# Side-chain changes in a minibinder against a Nitrososphaerota response regulator

The target was a response regulator from Nitrososphaerota, or possibly one domain of it.

Target sequence: MATANKIRVLIIDDNEDVTEAVSDYIESIGDSCTSVNDGKQGLEVIKKEGHNYDAIILDLAMPDFSGYQVLESLKNQGLIEPNNIIIFTASSILDKDVQELMLIGIKTILPKPLSLEHLDETINRFRH

Starting binder: MKEKVLKRLKRLANVFNEDPFEEAIEVLEEGEFTEEELFEKMKEKGLEEFIPLFKYIIKKAKQ

Predicted complex (target, then binder):
Amino acid sequence: MATANKIRVLIIDDNEDVTEAVSDYIESIGDSCTSVNDGKQGLEVIKKEGHNYDAIILDLAMPDFSGYQVLESLKNQGLIEPNNIIIFTASSILDKDVQELMLIGIKTILPKPLSLEHLDETINRFRH
Amino acid sequence: MKEKVLKRLKRLANVFNEDPFEEAIEVLEEGEFTEEELFEKMKEKGLEEFIPLFKYIIKKAKQ
């Protein structure tokens, strides 16, 4: 589909199986997905190139440099709200933590394991 | 080629909690199908909506 309605997704998750599976699906429906498997590298990509993506999917539980650390750095630089950040997290997140994430500008939280329906719904919210 | 396709599909099944992926993987594991036979079998099982994804995965496996 060669229209201006192609969604550009960045996914940041240390699990290569996750990033490859999400990328395969997104590209199969005609959209674009770039993957990063390191939290610190993901932060740098958001800071440098975040404007190139319609949606940024961020895992919280990454080793060495967690998604929480990515969010803290982005919050301190005012970069949460300019970027459409979607949290991809294990189902054990507390309701209190969900509300705090929403207050800092997080648009959506997707539970693991992922549902294709929820992923589609989330991505389509950014489709014009 | 079948092994590369199965590897990618199993990755999808592990990441996404969808019964249709598991059913489609079982179809591919059960026999030696051409692409056309695979897609016809998928239609018989009500898995038509996943055919575009399978075509994409097969295309990627050839690269």
């Amino acid at each position: 589909m060669a229209t201006a309605n192609k969604i550009r997704v960045l996914i940041i998750d240390d699990n290569e199986d996750v990033t490859e599976a999400v990328s395969d699906y997104i590209e199969s429906i005609g959209d674009s997905c770039t993957s990063v498997n390191d939290g610190k590298q993901g932060l740098e990509v958001i800071k440098k190139e975040g404007h190139n993506y319609d949606a940024i999917i961020l895992d919280l539980a990454m080793p060495d440099f967690s998604g929480y650390q990515v969010l803290e750095s982005l919050k301190n630089q005012g970069l949460i709200e300019p970027n459409n950040i979607i949290i991809f997290t294990a189902s054990s997140i507390l309701d209190k933590d969900v509300q705090e994430l929403m207050l800092i500008g997080i648009k959506t939280i997707l539970p693991k394991p992922l549902s294709l329906e929820h992923l589609d719904e989330t991505i389509n919210r950014f489709r014009h | 080629m079948k092994e590369k396709v199965l590897k990618r599909l199993k990755r999808l099944a592990n990441v996404f909690n969808e019964d249709p992926f598991e059913e489609a993987i079982e179809v591919l594991e059960e026999g030696e199908f051409t692409e056309e036979e695979l897609f016809e079998k998928m239609k018989e099982k009500g898995l038509e909506e996943f055919i575009p994804l399978f075509k994409y995965i097969i295309k990627k496996a050839k690269q």

All structures and outcomes here were computed predictions, with nothing measured in a laboratory.

## The first helix and the loop after it

The first design changed the starting binder, the initial template, with Leu12Asn and Asn17Ser. Leu12, in the first helix, had rested against target Ala21, and Asn17, in the following loop, against target Pro113. The binder was predicted to perform like the template, so neither change was kept. Both new residues held those contacts, and Ser17 added a backbone-to-backbone hydrogen bond with target Leu114. Position 12 apparently did not require a hydrophobic side chain.

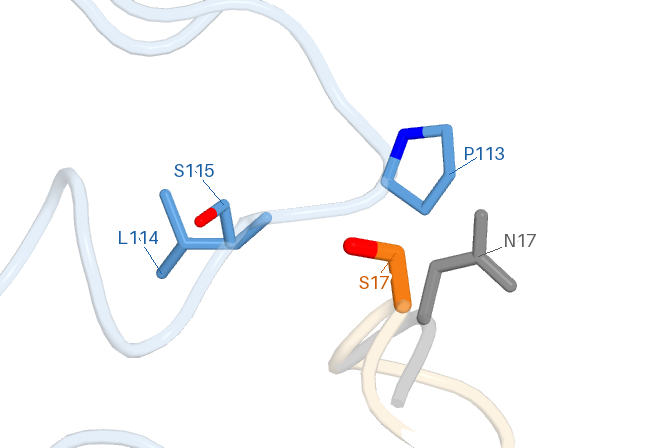
Asn17Ser beside target Pro113, Leu114 and Ser115, with the old side chain gray, the new one orange and target residues blue. Dashes in these pictures mark polar contacts in a single prediction; the discussion ignores those that don't recur across predictions.

Arg8Ile and Phe16Trp came next. Binder Arg8 had formed a salt bridge with target Asp24, while Phe16 lay against target Ala21, Val22, Tyr25, Leu114, Leu116 and Leu119. Predicted binding deteriorated, and the binder could not be placed reliably. Tryptophan may have been too bulky for that hydrophobic patch, though the loss of arginine could also have mattered.

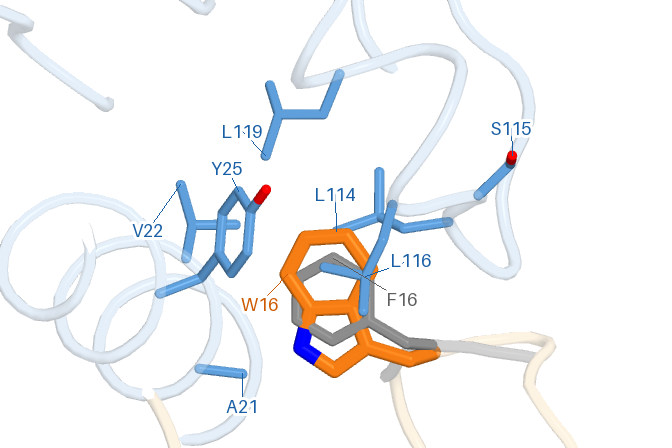
Phe16Trp among target Ala21, Val22, Tyr25, Leu114, Leu116 and Leu119.

Val15Ala shortened a first-helix residue that touched target Val18 and Ala21, and Leu53Phe enlarged a fourth-helix residue that touched target Tyr25. With both, the binder was expected to grip the target far worse. No dependable arrangement emerged, leaving lost packing at 15 and crowding at 53 as possible causes.

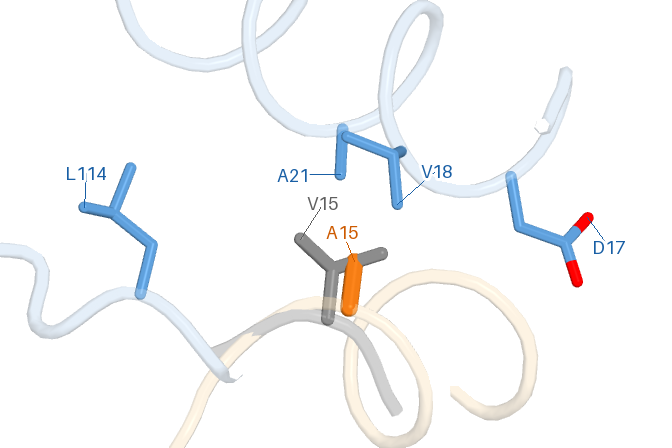
Val15Ala near target Asp17, Val18, Ala21 and Leu114.

Asn17Asp put a negative charge on the loop residue next to target Pro113. In this variant, modelled binding was about as strong as in the template, which stayed unchanged. Like serine, aspartate retained the proline contact and made a backbone hydrogen bond with target Leu114, suggesting that side-chain identity mattered little here.

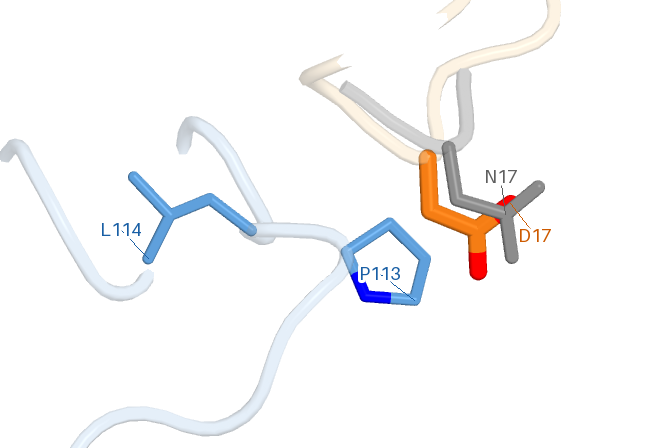
Asn17Asp beside target Pro113 and Leu114.

Glu18Tyr replaced a loop glutamate that had hydrogen-bonded to the backbone of target Leu116. The design was predicted to match the template and was set aside. Tyrosine found no lasting contact with the target, so the glutamate's hydrogen bond seemed to have offered little net benefit.

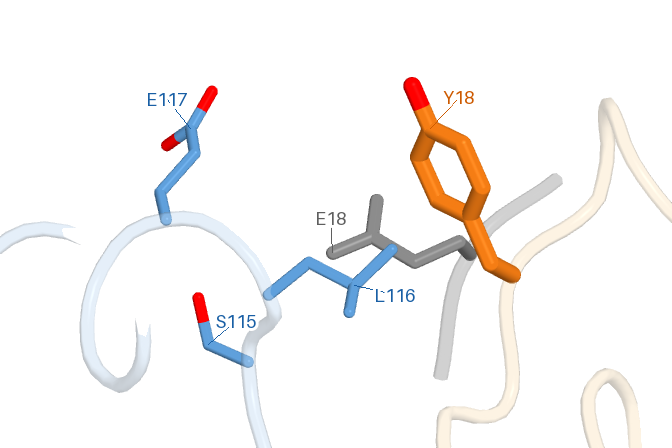
Glu18Tyr near target Ser115, Leu116 and Glu117.

## The helices facing target Asp24

Arg8Tyr was paired with Tyr56His in the fourth helix. Arg8 had bridged to target Asp24, and Tyr56 had touched target Asp24, Glu27 and Ser28, hydrogen-bonding to Glu27. Computed binding held steady, and the template was retained. Tyr8 made no consistent contact, but His56 hydrogen-bonded to Asp24 and binder Lys60 formed a salt bridge with it. These new partners may have compensated for the missing arginine.

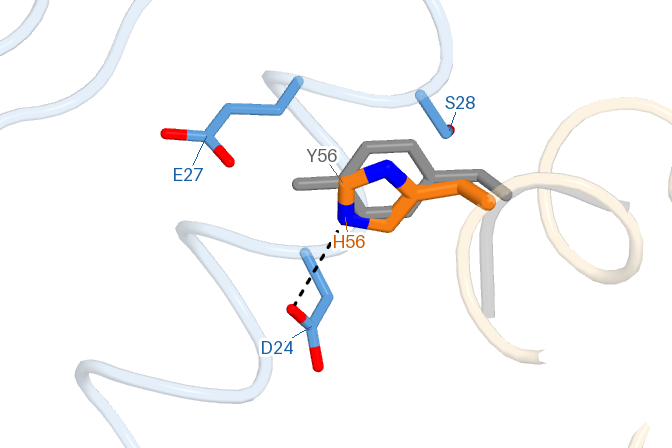
Tyr56His beside target Asp24, Glu27 and Ser28.

Leu12His changed the first-helix residue lying against target Ala21. With histidine, the binder was predicted to grip better, and it became the template. His12 still touched Ala21 and also reached target Asp24 with a hydrogen bond, while binder Arg8 gained a salt bridge to target Glu20. A ring able both to pack and to donate a hydrogen bond probably suited this boundary between nonpolar and acidic surface. The shorter asparagine had made no such link to Asp24.

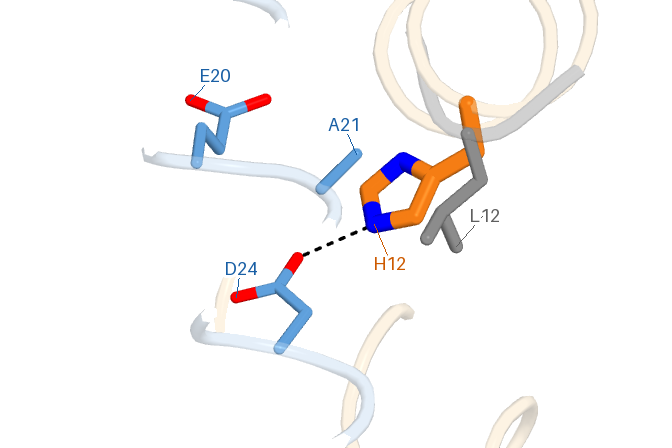
Leu12His with target Glu20, Ala21 and Asp24.

Ile57Phe enlarged a fourth-helix side chain that had only grazed target Asp24. This variant's predicted binding was weaker than the template's. Phe57 and binder Leu53 both now pressed against Asp24. Covering a carboxylate with nonpolar groups may have cost more in lost hydration than the packing returned.

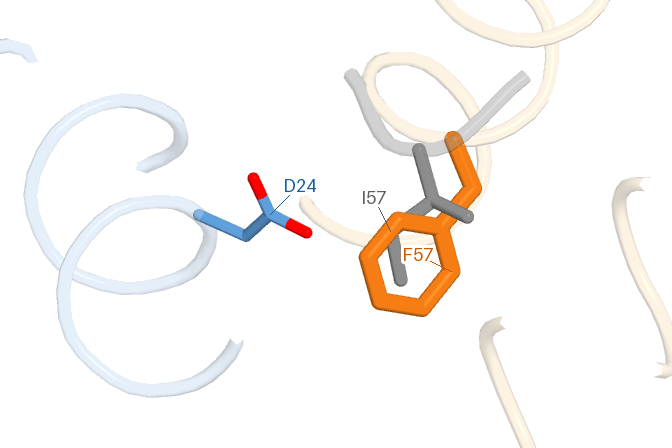
Ile57Phe beside target Asp24.

## The target's Leu116 patch and acidic ridge

Phe50Tyr added a hydroxyl to the fourth-helix ring that rested on target Leu116. In the prediction it performed like the template and was not adopted. Tyr50 kept the same contact, suggesting that the ring did the work and the hydroxyl was merely tolerated.

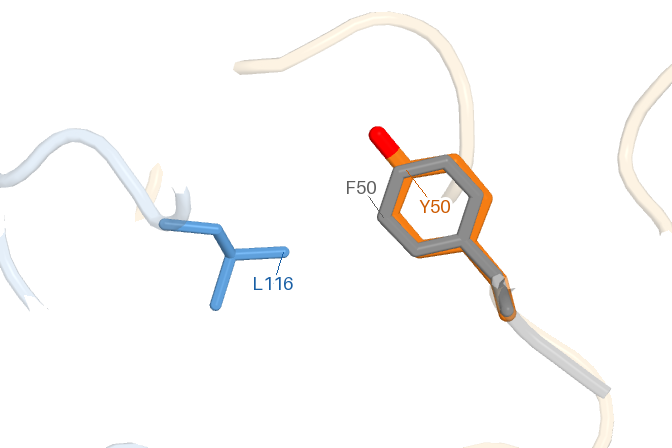
Phe50Tyr beside target Leu116.

Arg8Lys and Arg11Phe altered the first helix together. Arg8 had formed salt bridges with target Glu20 and Asp24, and Arg11 with target Asp17 and Glu20. Predicted binding deteriorated sharply, and the binder's position became uncertain. Since position 8 had accepted tyrosine in another setting, exchanging the charge at 11 for an aromatic ring was the likelier cause, although that change was never tested alone.

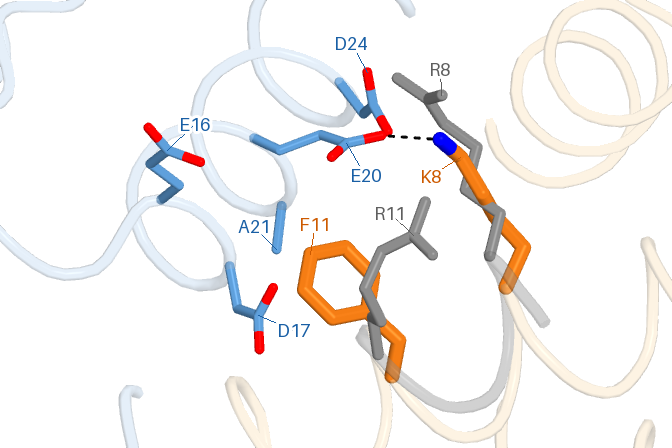
Arg8Lys and Arg11Phe near target Asp17, Glu20 and Asp24.

Val15Leu came with Glu18Leu. In this template, Val15 touched target Asp17, Val18 and Ala21 and shared a backbone hydrogen bond with target Leu114, while Glu18 touched target Leu116 and bonded to its backbone. With the leucines, the binder was expected to grip worse. Leu15 retained only target Asp17, and Leu18 touched Leu116 without the hydrogen bond. Because Glu18Tyr had lost that bond harmlessly, a poor fit at 15 seemed more plausible, though unproven.

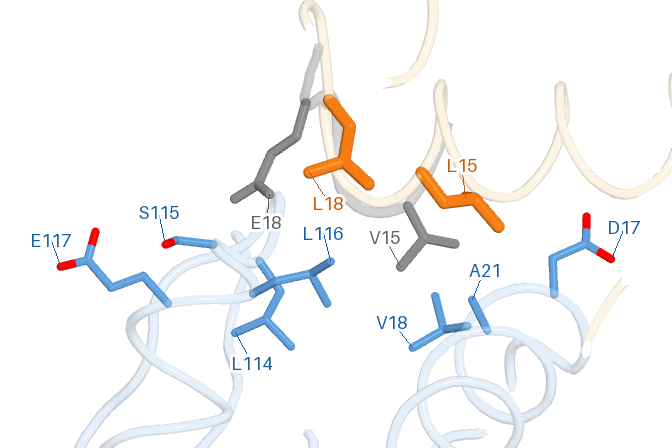
Val15Leu and Glu18Leu with target Asp17, Val18, Ala21, Leu114 and Leu116.

## The hydrophobic patch and the scaffold behind it

Phe16Leu was combined with Lys43Arg. Phe16 had contacted target Ala21, Val22, Leu114, Leu116 and Leu119, whereas Lys43, in the third helix, had no regular target partner. Modelled binding was stronger than in the template, and both changes were carried forward. Leu16 touched just Leu114 and Leu116, Arg43 remained unengaged, and binder Leu53 traded target Tyr25 for Asp24. The smaller side chain may have let the loop settle more comfortably, but its effect could not be separated from that of Arg43.

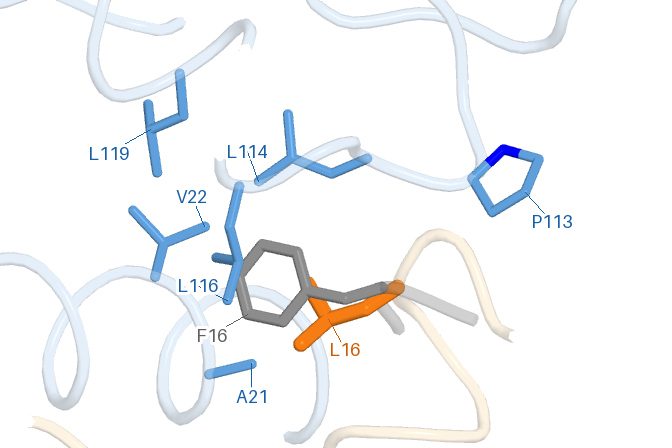
Phe16Leu among target Ala21, Val22, Leu114, Leu116 and Leu119.

Glu26Lys, in the second helix, and Ala61Val, in the fourth, changed residues with no persistent target contact. The design was predicted to outperform the template and replaced it. Neither new residue engaged the target, so the contacts did not explain the gain. A more positive charge near an acidic target, or better packing within the binder, was conceivable.

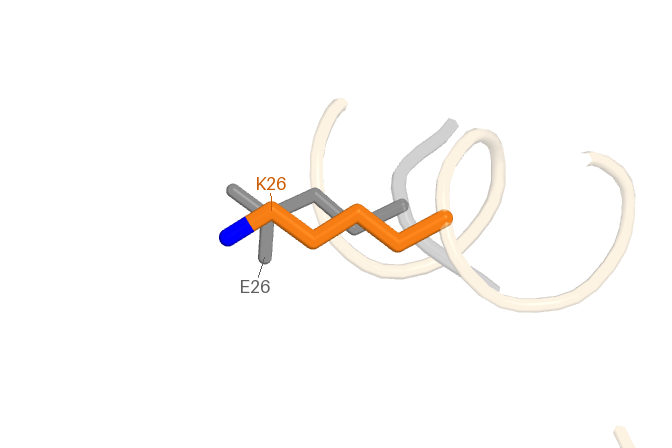
Glu26Lys, with no target residue close enough to be drawn.

## The first helix and the target's Leu114 to Glu117 segment

Arg11Lys and His12Val were tried together. Arg11 had formed a salt bridge with target Glu20, and His12 had touched target Glu20, Ala21 and Asp24, hydrogen-bonding to the last. Computed binding deteriorated. Lys11 bridged to both target Asp17 and Glu20, but Val12 reached only Ala21. Losing histidine's link to Asp24 was the probable cause, consistent with the earlier gain from Leu12His alone.

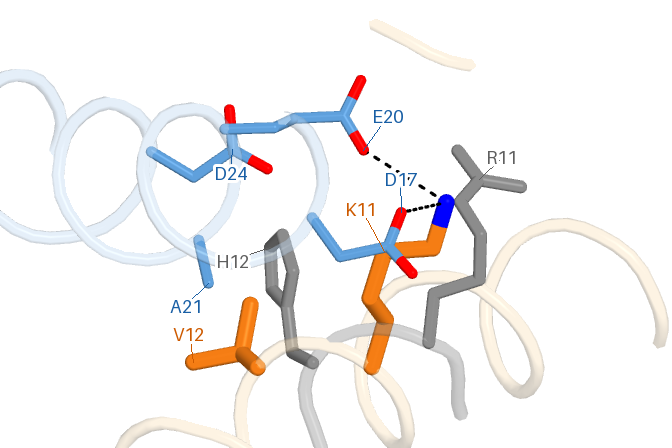
Arg11Lys and His12Val with target Asp17, Glu20, Ala21 and Asp24.

Val15Ala returned, this time with Leu53Ile. Val15 had touched target Asp17 and Val18 and bonded through its backbone to target Leu114, while Leu53 lay against target Asp24 and Ser28. With this pair, the binder's predicted grip was worse. Ala15 kept its packing partners but lost the hydrogen bond, and Ile53 added target Tyr25. Alanine may have filled the space less well, or the branched isoleucine may have suited its helix poorly.

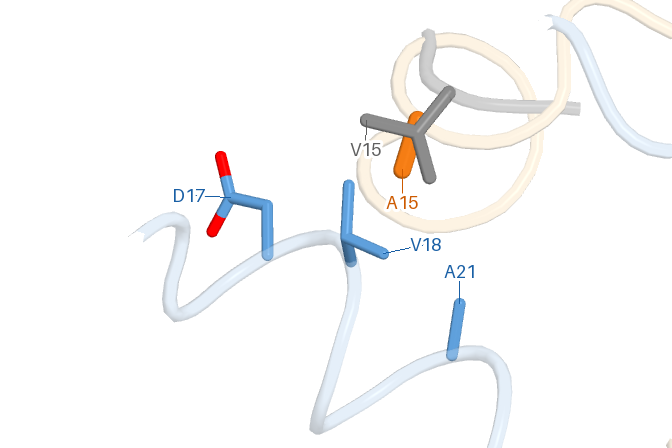
Val15Ala beside target Asp17, Val18 and Ala21.

Glu18Asp shortened the loop side chain that by then hydrogen-bonded to the backbone of target Leu116 and Glu117. In this variant, predicted binding was stronger than in the template, and the change was kept. Asp18 bonded to the Leu116 backbone alone, binder Phe21 regained contact with Leu116, and binder Val15 lost its backbone bond to target Leu114, which was evidently dispensable. A carboxylate suits the exposed amides at the start of a helix, where Leu116 sat, and a shorter, less flexible side chain may have held it there more cheaply.

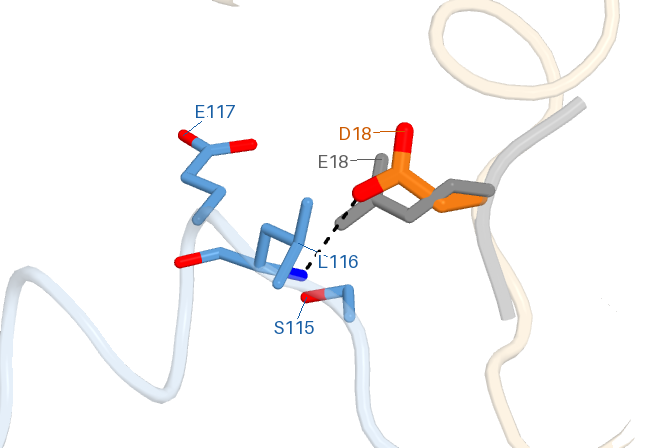
Glu18Asp near target Ser115, Leu116 and Glu117.

## The interface as a whole

That design was the best overall, with a confidently modelled interface and far better predicted binding than the starting binder. It carried Leu12His, Phe16Leu, Glu18Asp, Glu26Lys, Lys43Arg and Ala61Val.

Final binder: MKEKVLKRLKRHANVLNDDPFEEAIKVLEEGEFTEEELFEKMREKGLEEFIPLFKYIIKKVKQ

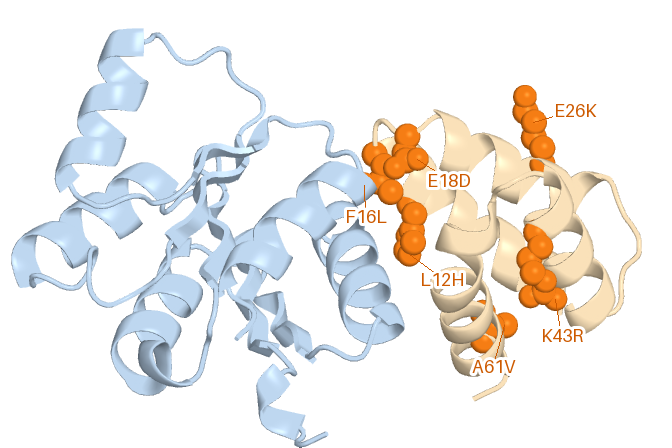
The final complex, with the target pale blue, the binder pale orange and side chains that differ from the start as orange spheres.

Against the target's acidic ridge of Asp17, Glu20 and Asp24, the predictions favored positive charges and hydrogen-bond donors, supplied by binder Arg8, Arg11 and His12. Beside it they favored modest hydrophobic side chains, with binder Val15 on target Val18 and Leu16 on target Leu114 and Leu116. Binder Phe21 and Phe50 added aromatic packing on Leu116, and a short carboxylate at 18 met its backbone. Position 17 accepted several small polar residues, while binder Leu53 and Tyr56 covered the surface around target Asp24 and Ser28.

His12 and Asp18 had the clearest support, since each improved predicted binding as a single change. The predictions disfavored phenylalanine at 57 and, on the weaker evidence of paired changes, phenylalanine at 11, valine at 12, tryptophan at 16, alanine or leucine at 15, and phenylalanine or isoleucine at 53. Overall they favored polar partners for the target's acids and compact packing at its hydrophobic patch over added bulk.